The binder covers a largely helical face of NADH-quinone oxidoreductase subunit E from a Gammaproteobacteria bacterium, where aromatic and aliphatic side chains lie among lysines and glutamates, with loops alongside.

Target: MNDNTFYNIPSEICTKINEWLLKFPDGKKKPAIIFALHQIQKENKFIKKTHINSIAKFLRINEIDVYEVAAFYSMFELDKIGKHTISVCTNVSCMLNGSDEILSYLEEKLDLKVGTSSDKFFLKDERECLAACCGAPMMQVNHKYYENLTKEKIDEIIRDIDNE

Starting minibinder, 87 residues: GLRLRLRMRRLGRRFEEVLEAMEEFDEDDLLDLIETFEEFIEDMEEVREVAEEEDDDELAEMLQRQINFMEEVTDDATEAYLRRLSQ

In silico complex, binder last:
């Protein structure tokens, strides 16, 4: 996509943004920025400058206000990320069950550092519980949880992704 | 100020980076930071409440995690601010 190309927000997303605007107190636009960015990130994987411009025009606010939310909140990705997101739980409980060894193995196997991405993989740690809290060491790959990880289990998971 | 907002744009991604940056902040910057975080928390809570009403569990969970993070950082900023006042 050309950086100078205007992004047309899909009509179904526009409709949802307008519906949610009515639910915020006194038509507050700041919460609407958060919702709009979330919808566009689901559609486009990450947030580009053209997306920020289009949201600003749609909500009739300054582009800097949209950019501030997009850049400040960690839930929004501003850089192209790999096709597959791998999130390793690193809270204290998970670290006591060997998640640090699993994370180190993944860094070595993928040739990535935590917080960085190749074209194929985006490697993250999550300090908060990933909601599948009973099976440390564990990770989430995209939206699927893998529990009771070993190096062998990781090799299988990565191999399956590589053969896709 | 604008400079603080620009510095915080990147720091909202990692807890450790935010903590390190706060050690460099003076009293005025810390107070601005606290007020800014409180405004962001309020905005996120508004969206989370609607997400719960709409049964959008994914968005509600993402927002709750971000709120929890911001509350931790706000608490740390408040402690730092109070330490500076106590000399």
């Amino acid at each position: 996509m050309n950086d100078n190309t205007f992004y047309n927000i899909p009509s179904e997303i526009c409709t949802k943004i307008n519906e949610w605007l009515l639910k915020f107190p006194d038509g507050k636009k700041k919460p609407a920025i958060i919702f709009a960015l979330h919808q566009i990130q689901k559609e486009n994987k990450f947030i580009k400058k053209t997306h920020i411009n289009s949201i600003a025009k749609f909500l009739r606010i300054n582009e800097i206000d949209v950019y501030e939310v997009a850049a400040f909140y960690s839930m929004f990705e501003l850089d192209k990320i790999g096709k597959h997101t791998i999130s390793v739980c690193t809270n204290v409980s998970c670290m006591l069950n060997g998640s640090d060894e699993i994370l180190s193995y993944l860094e070595e196997k993928l040739d990535l550092k935590v917080g960085t991405s190749s074209d194929k993989f985006f490697l993250k740690d999550e300090r908060e519980c990933l909601a599948a809290c009973c099976g440390a060491p564990m990770m989430q790959v995209n939206h699927k949880y893998y529990e009771n990880l070993t190096k062998e289990k990781i090799d299988e998971i990565i191999r399956d992704i590589d053969n896709e | 100020g604008l400079r603080l907002r620009l510095r915080m744009r990147r720091l909202g991604r990692r807890f450790e980076e935010v903590l390190e940056a706060m050690e460099e902040f003076d009293e005025d910057d810390l107070l601005d930071l606290i007020e800014t975080f409180e405004e962001f928390i309020e905005d996120m809570e508004e969206v989370r409440e609607v997400a719960e009403e709409e049964d959008d569990d994914e968005l509600a969970e993402m927002l709750q995690r971000q709120i929890n993070f911001m509350e931790e950082v706000t608490d740390d900023a408040t402690e730092a601010y109070l330490r500076r006042l106590s000399q």

Binder helix 3 runs from the target's F72 and Y73 to its W20 and F24. Helix 4 crosses the target's H38, S74 and M75, and helix 1 lies by its E68 and A71. Nothing here is measured in a lab: structures and outcomes alike are computed predictions. Each round alters the parent, meaning the best design so far, and every substitution is in the binder.

## Round 1: positions 13, 40, 50, 58

The substitutions are R to E at position 13, F to Y at 40, V to K at 50 and E to R at 58. On the target, R13 pairs with E77, F40 rests on E68, F72 and Y73, V50 covers W20, K23 and F24, and E58 grazes K42.

In this variant, predicted recognition of the target is far poorer. No reliable pose emerges, so the cause is uncertain, though reversing a paired charge and putting lysine beside target K23 are both suspect.

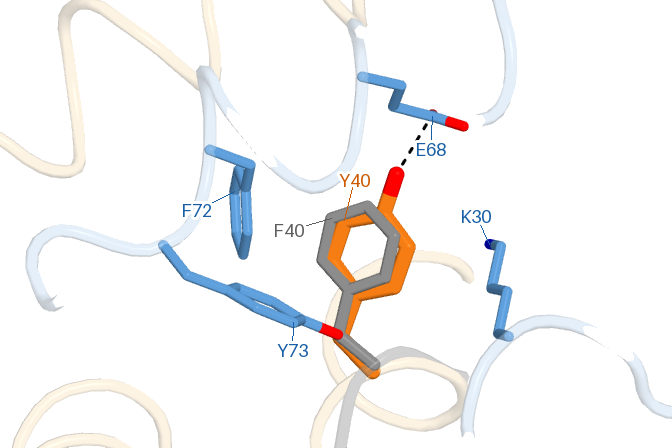
F to Y at position 40 near target K30, E68, F72 and Y73, with the old side chain gray, the new orange and target residues blue. Only one of the repeated predictions is pictured each time, with dashes for its possible hydrogen bonds; only those that persist from model to model count as bonds in the text.

## Round 2: positions 5, 47, 51, 66

Here we have R to H at position 5, V to F at 47, A to L at 51 and Q to L at 66. R5 pairs with target E68, V47 nestles against target W20, P31 and I34, and A51 brushes that tryptophan. Q66 hydrogen-bonds to target S74 and M75.

The predicted outcome for engagement is a large loss. The binder cannot be placed with confidence. Larger side chains may crowd the tryptophan, and leucine cannot supply glutamine's hydrogen bonds.

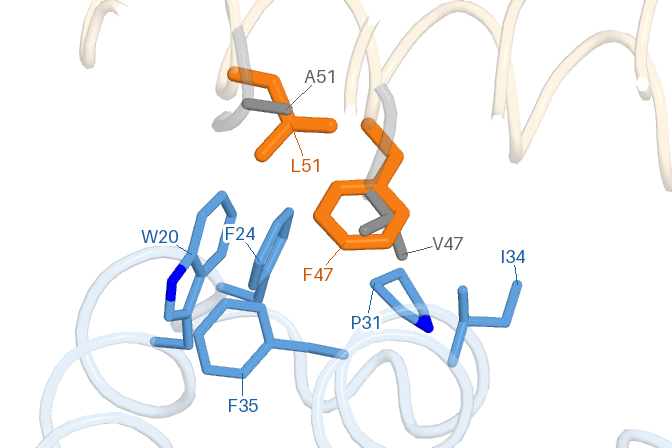
V to F at position 47 and A to L at 51, with target W20, F24, P31, I34 and F35.

## Round 3: positions 13, 43, 46, 59

This round combines R to L at position 13, D to S at 43, E to M at 46 and L to R at 59. On the target, R13 pairs with E77, D43 meets K30, E46 skims F24, K28 and P31, and L59 sits against W20, F35 and H38.

With these in place, the binder plausibly binds far worse, as modelled. There is no dependable pose to inspect, but a charge among aromatic rings could be costly.

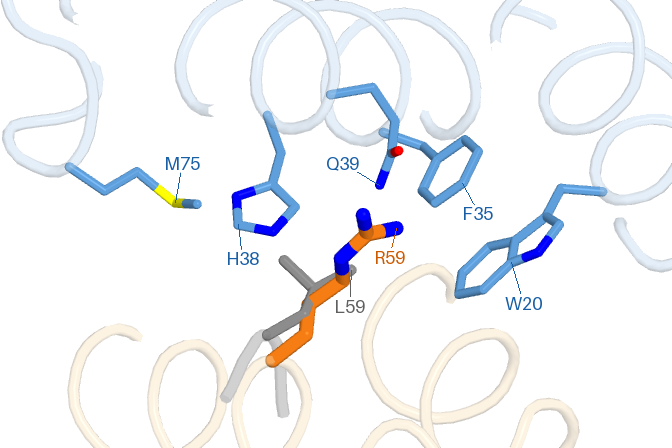
L to R at position 59, laid onto the earlier design's pose, with target W20, F35, H38, Q39 and M75.

## Round 4: position 40

F to K at position 40 replaces the ring lying against target E68, F72 and Y73.

Against the parent, the variant wins on predicted affinity and is carried forward. K40 keeps both aromatic contacts, despite the like charge of target K30 nearby. Binder R13 now hydrogen-bonds to the target backbone at A70, A71 and Y73, so the benefit may come indirectly, from how helix 1 settles in this particular design.

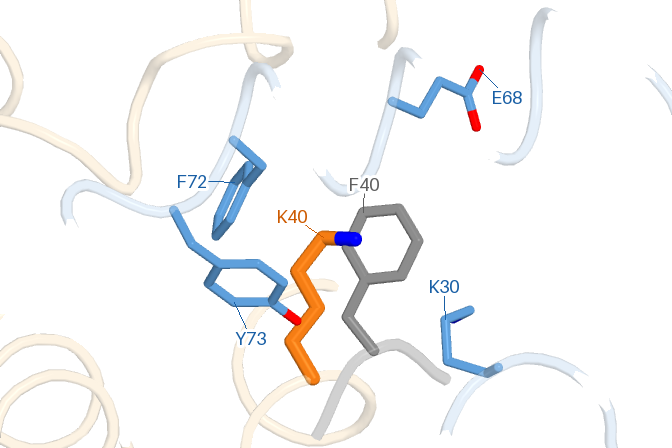
F to K at position 40, with target K30, E68, F72 and Y73.

## Round 5: positions 8, 43, 54, 69

The substitutions are M to Q at position 8, D to E at 43, E to Y at 54 and F to H at 69. M8 grazes target F72, D43 and E54 form salt bridges with target K30 and K23 respectively, and F69 leans on target R127.

This binder is predicted to engage less tightly than the parent. E43 keeps its bridge, Y54 merely lies against target K23, and Q8 and H69 make no lasting contact. Binder R13 also loses its backbone bonds, which may contribute.

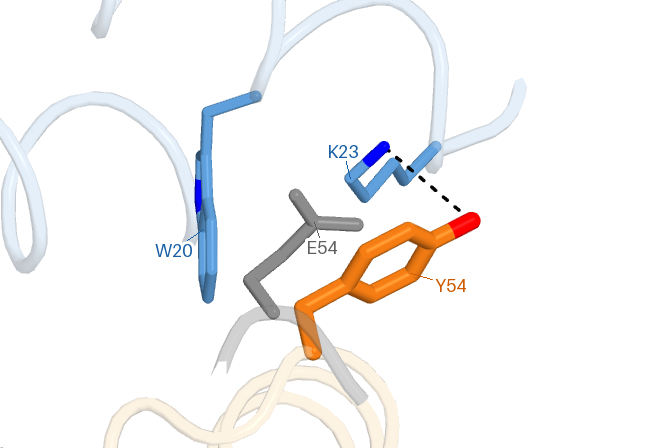
E to Y at position 54, with target W20 and K23.

## Round 6: position 46

E to R at position 46 reverses a charge paired with target K28.

The variant probably binds about equally, by prediction, and the parent stays. R46 lies along target P25 and P31. Either the salt bridge matters little or new packing compensates.

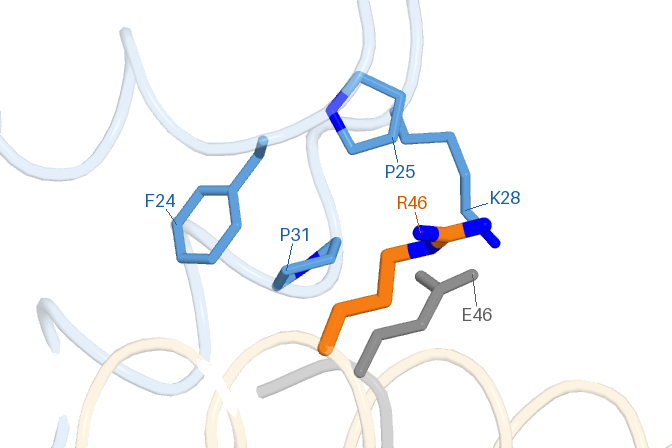
E to R at position 46, with target F24, P25, K28 and P31.

## Round 7: positions 14, 44, 58, 63

Next come R to H at position 14, M to Y at 44, E to D at 58 and L to F at 63. On the target, R14 pairs with D125, M44 touches Y73, E58 meets H38 and pairs with K42, and L63 touches M75.

Predicted recognition is far poorer. Both salt bridges disappear, and both new rings reach target I34 and M75. Their bulk may shift the binder, since its R13 trades its earlier backbone partners for target S74.

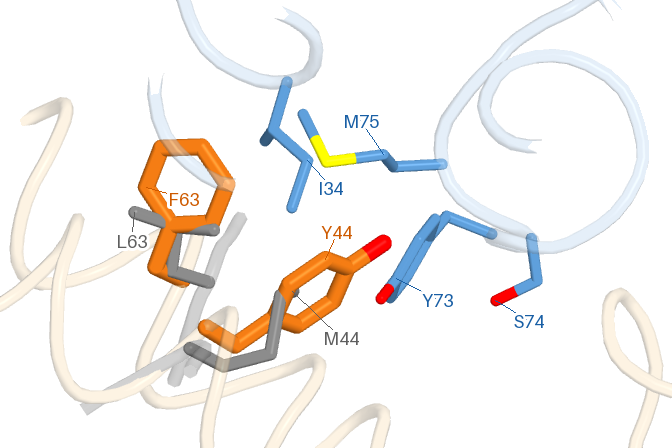
M to Y at position 44 and L to F at 63, with target I34, Y73, S74 and M75.

## Round 8: positions 12, 15, 46, 63

This round makes G to M at position 12, F to P at 15, E to A at 46 and L to A at 63. G12 shares a backbone hydrogen bond with target F72, F15 touches target R127, E46 pairs with target K28, and L63 meets target M75.

The computed outcome for engagement is an improvement, and all four substitutions enter the parent. M12 covers target F72 and Y73, P15 still meets target R127, A46 fits against target F24 and P31, and A63 withdraws from contact. Added nonpolar packing is a plausible reason, though this round alone cannot assign credit.

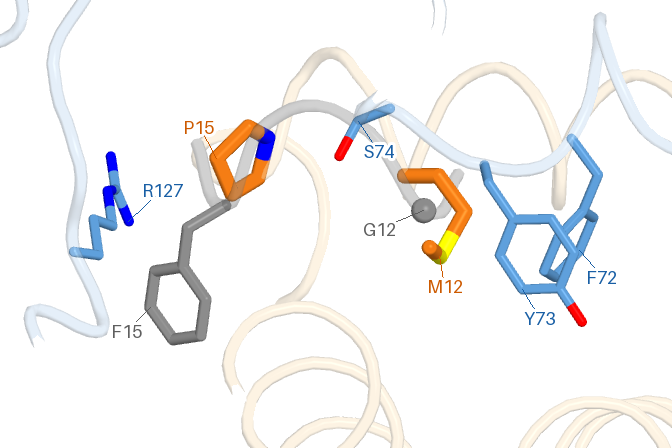
G to M at position 12 and F to P at 15, with target F72, Y73, S74 and R127.

## Round 9: positions 46, 54, 59, 65

The substitutions are A to S at position 46, E to D at 54, L to E at 59 and R to M at 65. On the target, A46 touches F24 and P31, E54 skims W20 and K23, L59 rests on W20 and H38, and R65 lies along E128 and L130.

With these in place, the binder is expected to bind far worse. S46 keeps its contacts, D54 pairs with target K23, and M65 loses its hold. E59 hydrogen-bonds to target H38 but leaves the tryptophan. The new polar bonds may not repay the cost of stripping water from a carboxylate.

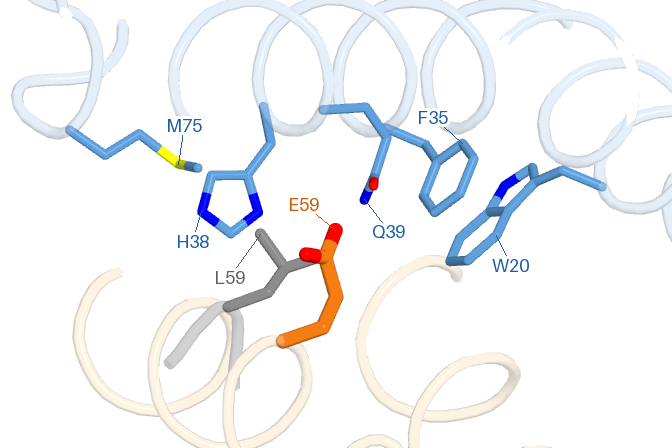
L to E at position 59, with target W20, F35, H38, Q39 and M75.

## Round 10: position 84

R to K at position 84 changes a helix 4 residue with no persistent target contact.

The variant ties on predicted affinity, and the parent stays. Lysine also remains off the interface, which presumably explains the tie.

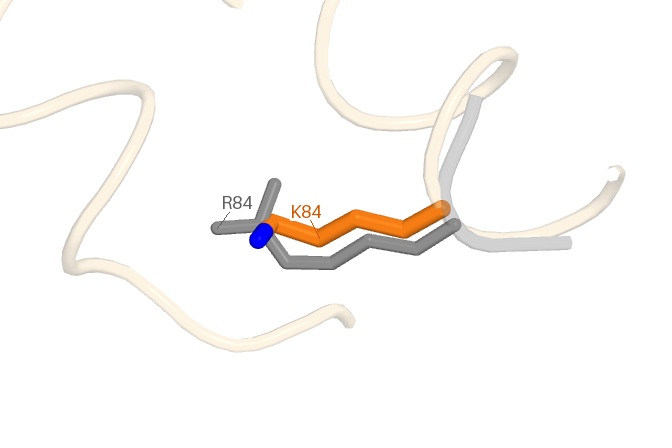
R to K at position 84, with no target residue near enough to draw.

## Round 11: position 12

M to G at position 12 removes the side chain covering target F72 and Y73.

This binder is predicted to engage less tightly than the parent. G12 makes no stable contact, binder R9 leaves target F72, and binder R13 loses its bonds to target A70 and A71. This isolates a contribution from methionine, which probably both buries the rings and steadies helix 1.

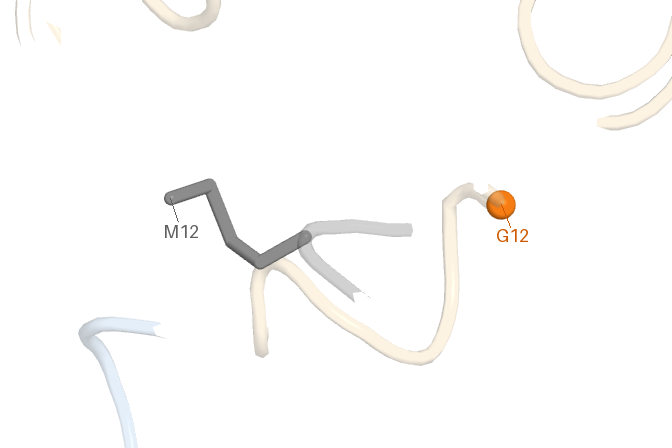
M to G at position 12, the old binder laid onto the new pose, with no target residue near enough to draw.

## Round 12: positions 46, 50, 65, 66

Here we have A to F at position 46, V to K at 50, R to N at 65 and Q to G at 66. On the target, A46 meets F24 and P31, V50 covers W20, K23 and F24, R65 touches E128 and L130, and Q66 hydrogen-bonds to S74.

The variant probably binds far worse, as modelled. F46 adds contact with target K28, K50 brings its charge close to target K23, and N65 and G66 let go. Repulsion and a loosened helix 4 could each contribute.

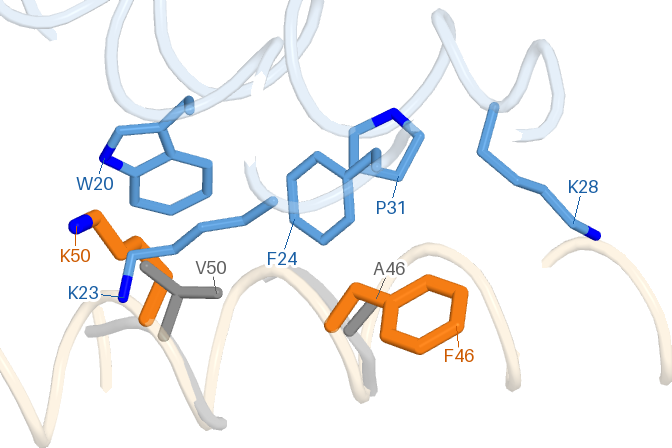
V to K at position 50 and A to F at 46, with target W20, K23, F24, K28 and P31.

## Round 13: position 29

D to E at position 29 lengthens a helix 3 residue that has no regular target partner.

Predicted recognition is intact, and the parent is kept. E29 finds no partner either, so this position probably matters little to the interface.

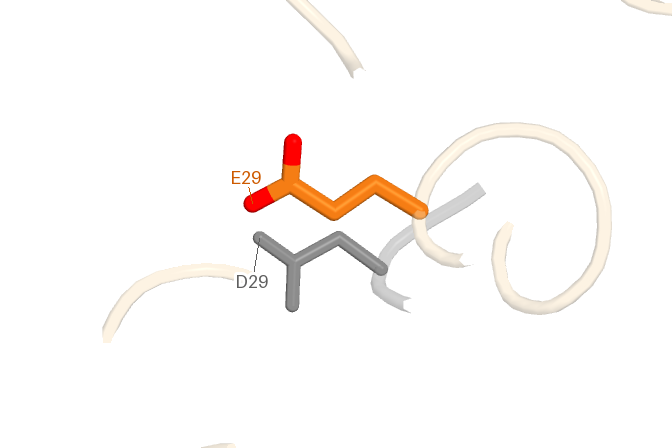
D to E at position 29, with no target residue near enough to draw.

## Round 14: position 50

V to A at position 50 trims the side chain over target W20, K23 and F24.

The predicted outcome for engagement is essentially no change, so valine stays. A50 loses only the phenylalanine, while binder E54 gains a hydrogen bond to target W20 and a salt bridge to target K23, perhaps compensating.

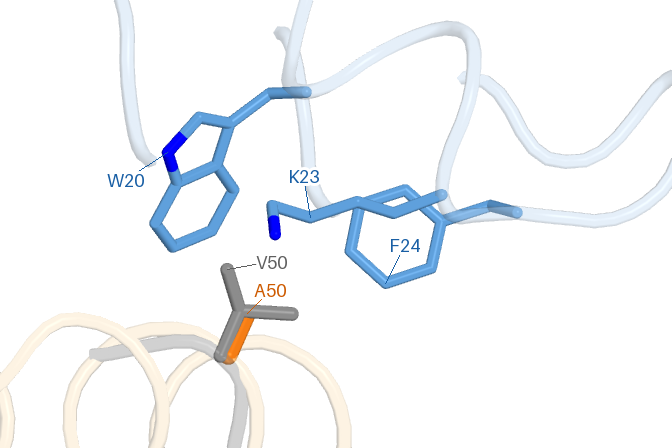
V to A at position 50, with target W20, K23 and F24.

## Round 15: positions 9, 12, 58, 69

The substitutions are R to A at position 9, M to Y at 12, E to N at 58 and F to Y at 69. On the target, R9 touches A71 and F72, M12 covers F72 and Y73, E58 bonds with K42 and H143, and F69 grazes E128.

With these in place, the modelled binder plausibly binds about the same, and none is kept. A9 retains its contacts and Y12 still covers target F72, while N58 and Y69 contribute little contact. New helix 1 contacts with target I64 and D65 may offset the losses.

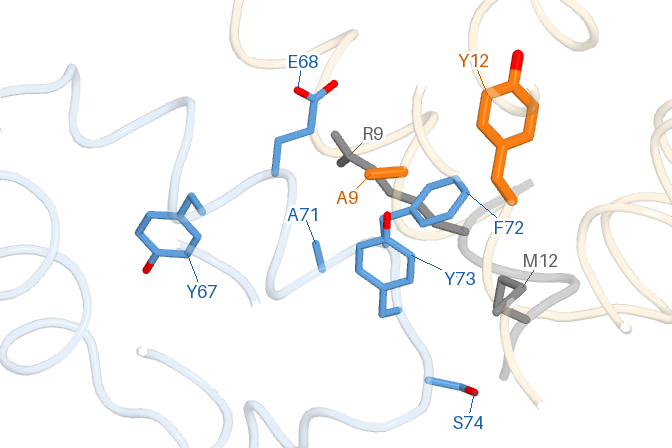
R to A at position 9 and M to Y at 12, with target Y67, E68, A71, F72, Y73 and S74.

## Round 16: position 40

K to F at position 40 restores the original ring where lysine touches target F72 and Y73, close to target K30.

Against the parent, the variant ties on predicted affinity, and lysine stays. F40 holds both aromatic contacts and regains target E68. Lysine's earlier advantage thus appears to depend on context, perhaps because binder M12 now helps seat helix 1.

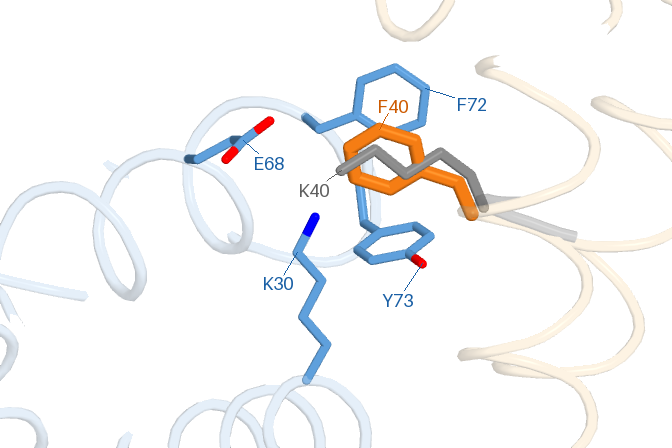
K to F at position 40, with target K30, E68, F72 and Y73.

## Round 17: position 61

E to K at position 61 replaces a glutamate that touches target L130 and hydrogen-bonds to target Y145.

This binder is predicted to engage about as tightly as the parent, which is retained. K61 only brushes those residues, suggesting that the hydrogen bond is dispensable.

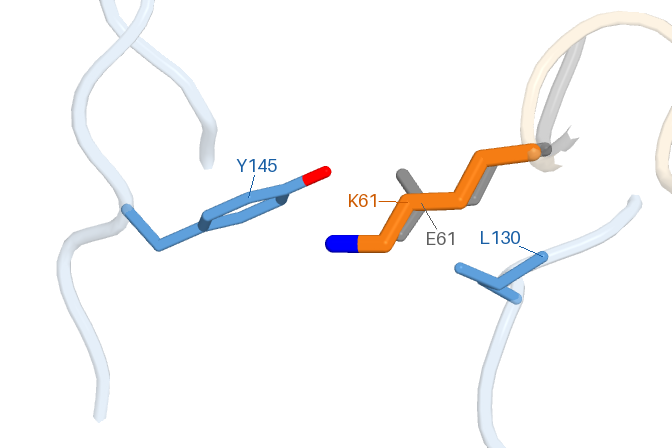
E to K at position 61, with target L130 and Y145.

## What this target wants

The best design is the round 8 variant: GLRLRLRMRRLMRRPEEVLEAMEEFDEDDLLDLIETFEEKIEDMEAVREVAEEEDDDELAEMAQRQINFMEEVTDDATEAYLRRLSQ

It carries G to M at position 12, F to P at 15, F to K at 40, E to A at 46 and L to A at 63. It is predicted to bind far better than the start, with a confidently modelled interface.

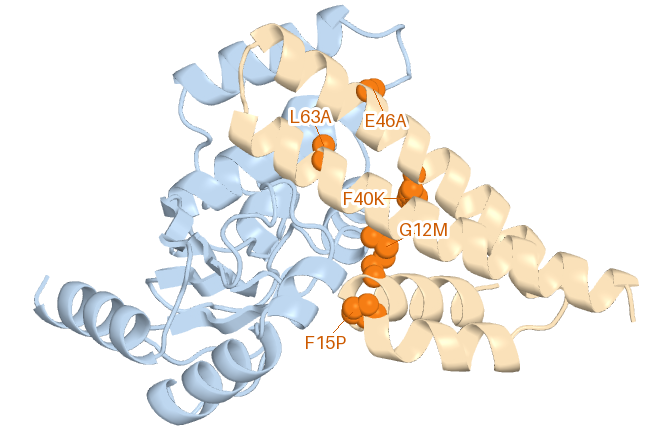
The final complex, target pale blue and binder pale orange, with side chains that differ from the start as orange spheres.

The predictions favor nonpolar cover for the target's F72 and Y73. The clearest evidence is at binder position 12, where methionine beats glycine and tyrosine is tolerated alongside other substitutions. Position 40 meets the same rings and, in the final background, accepts lysine or phenylalanine.

Around target W20, they favor modest aliphatic side chains on the binder: valine at 47, valine or alanine at 50, and leucine at 59. They also favor keeping binder R13 and Q66, which hydrogen-bond to the target backbone, along with binder M44 and R65. Support for positions 13, 44, 47, 59, 65 and 66 is less direct, because they change only in groups.

On the same grouped evidence, the predictions argue against charge at binder positions 50 and 59, and against large rings at 44, 47 and 63. Charge reversal at 46 or 61 is tolerated, and conservative substitutions away from the interface bring no predicted gain.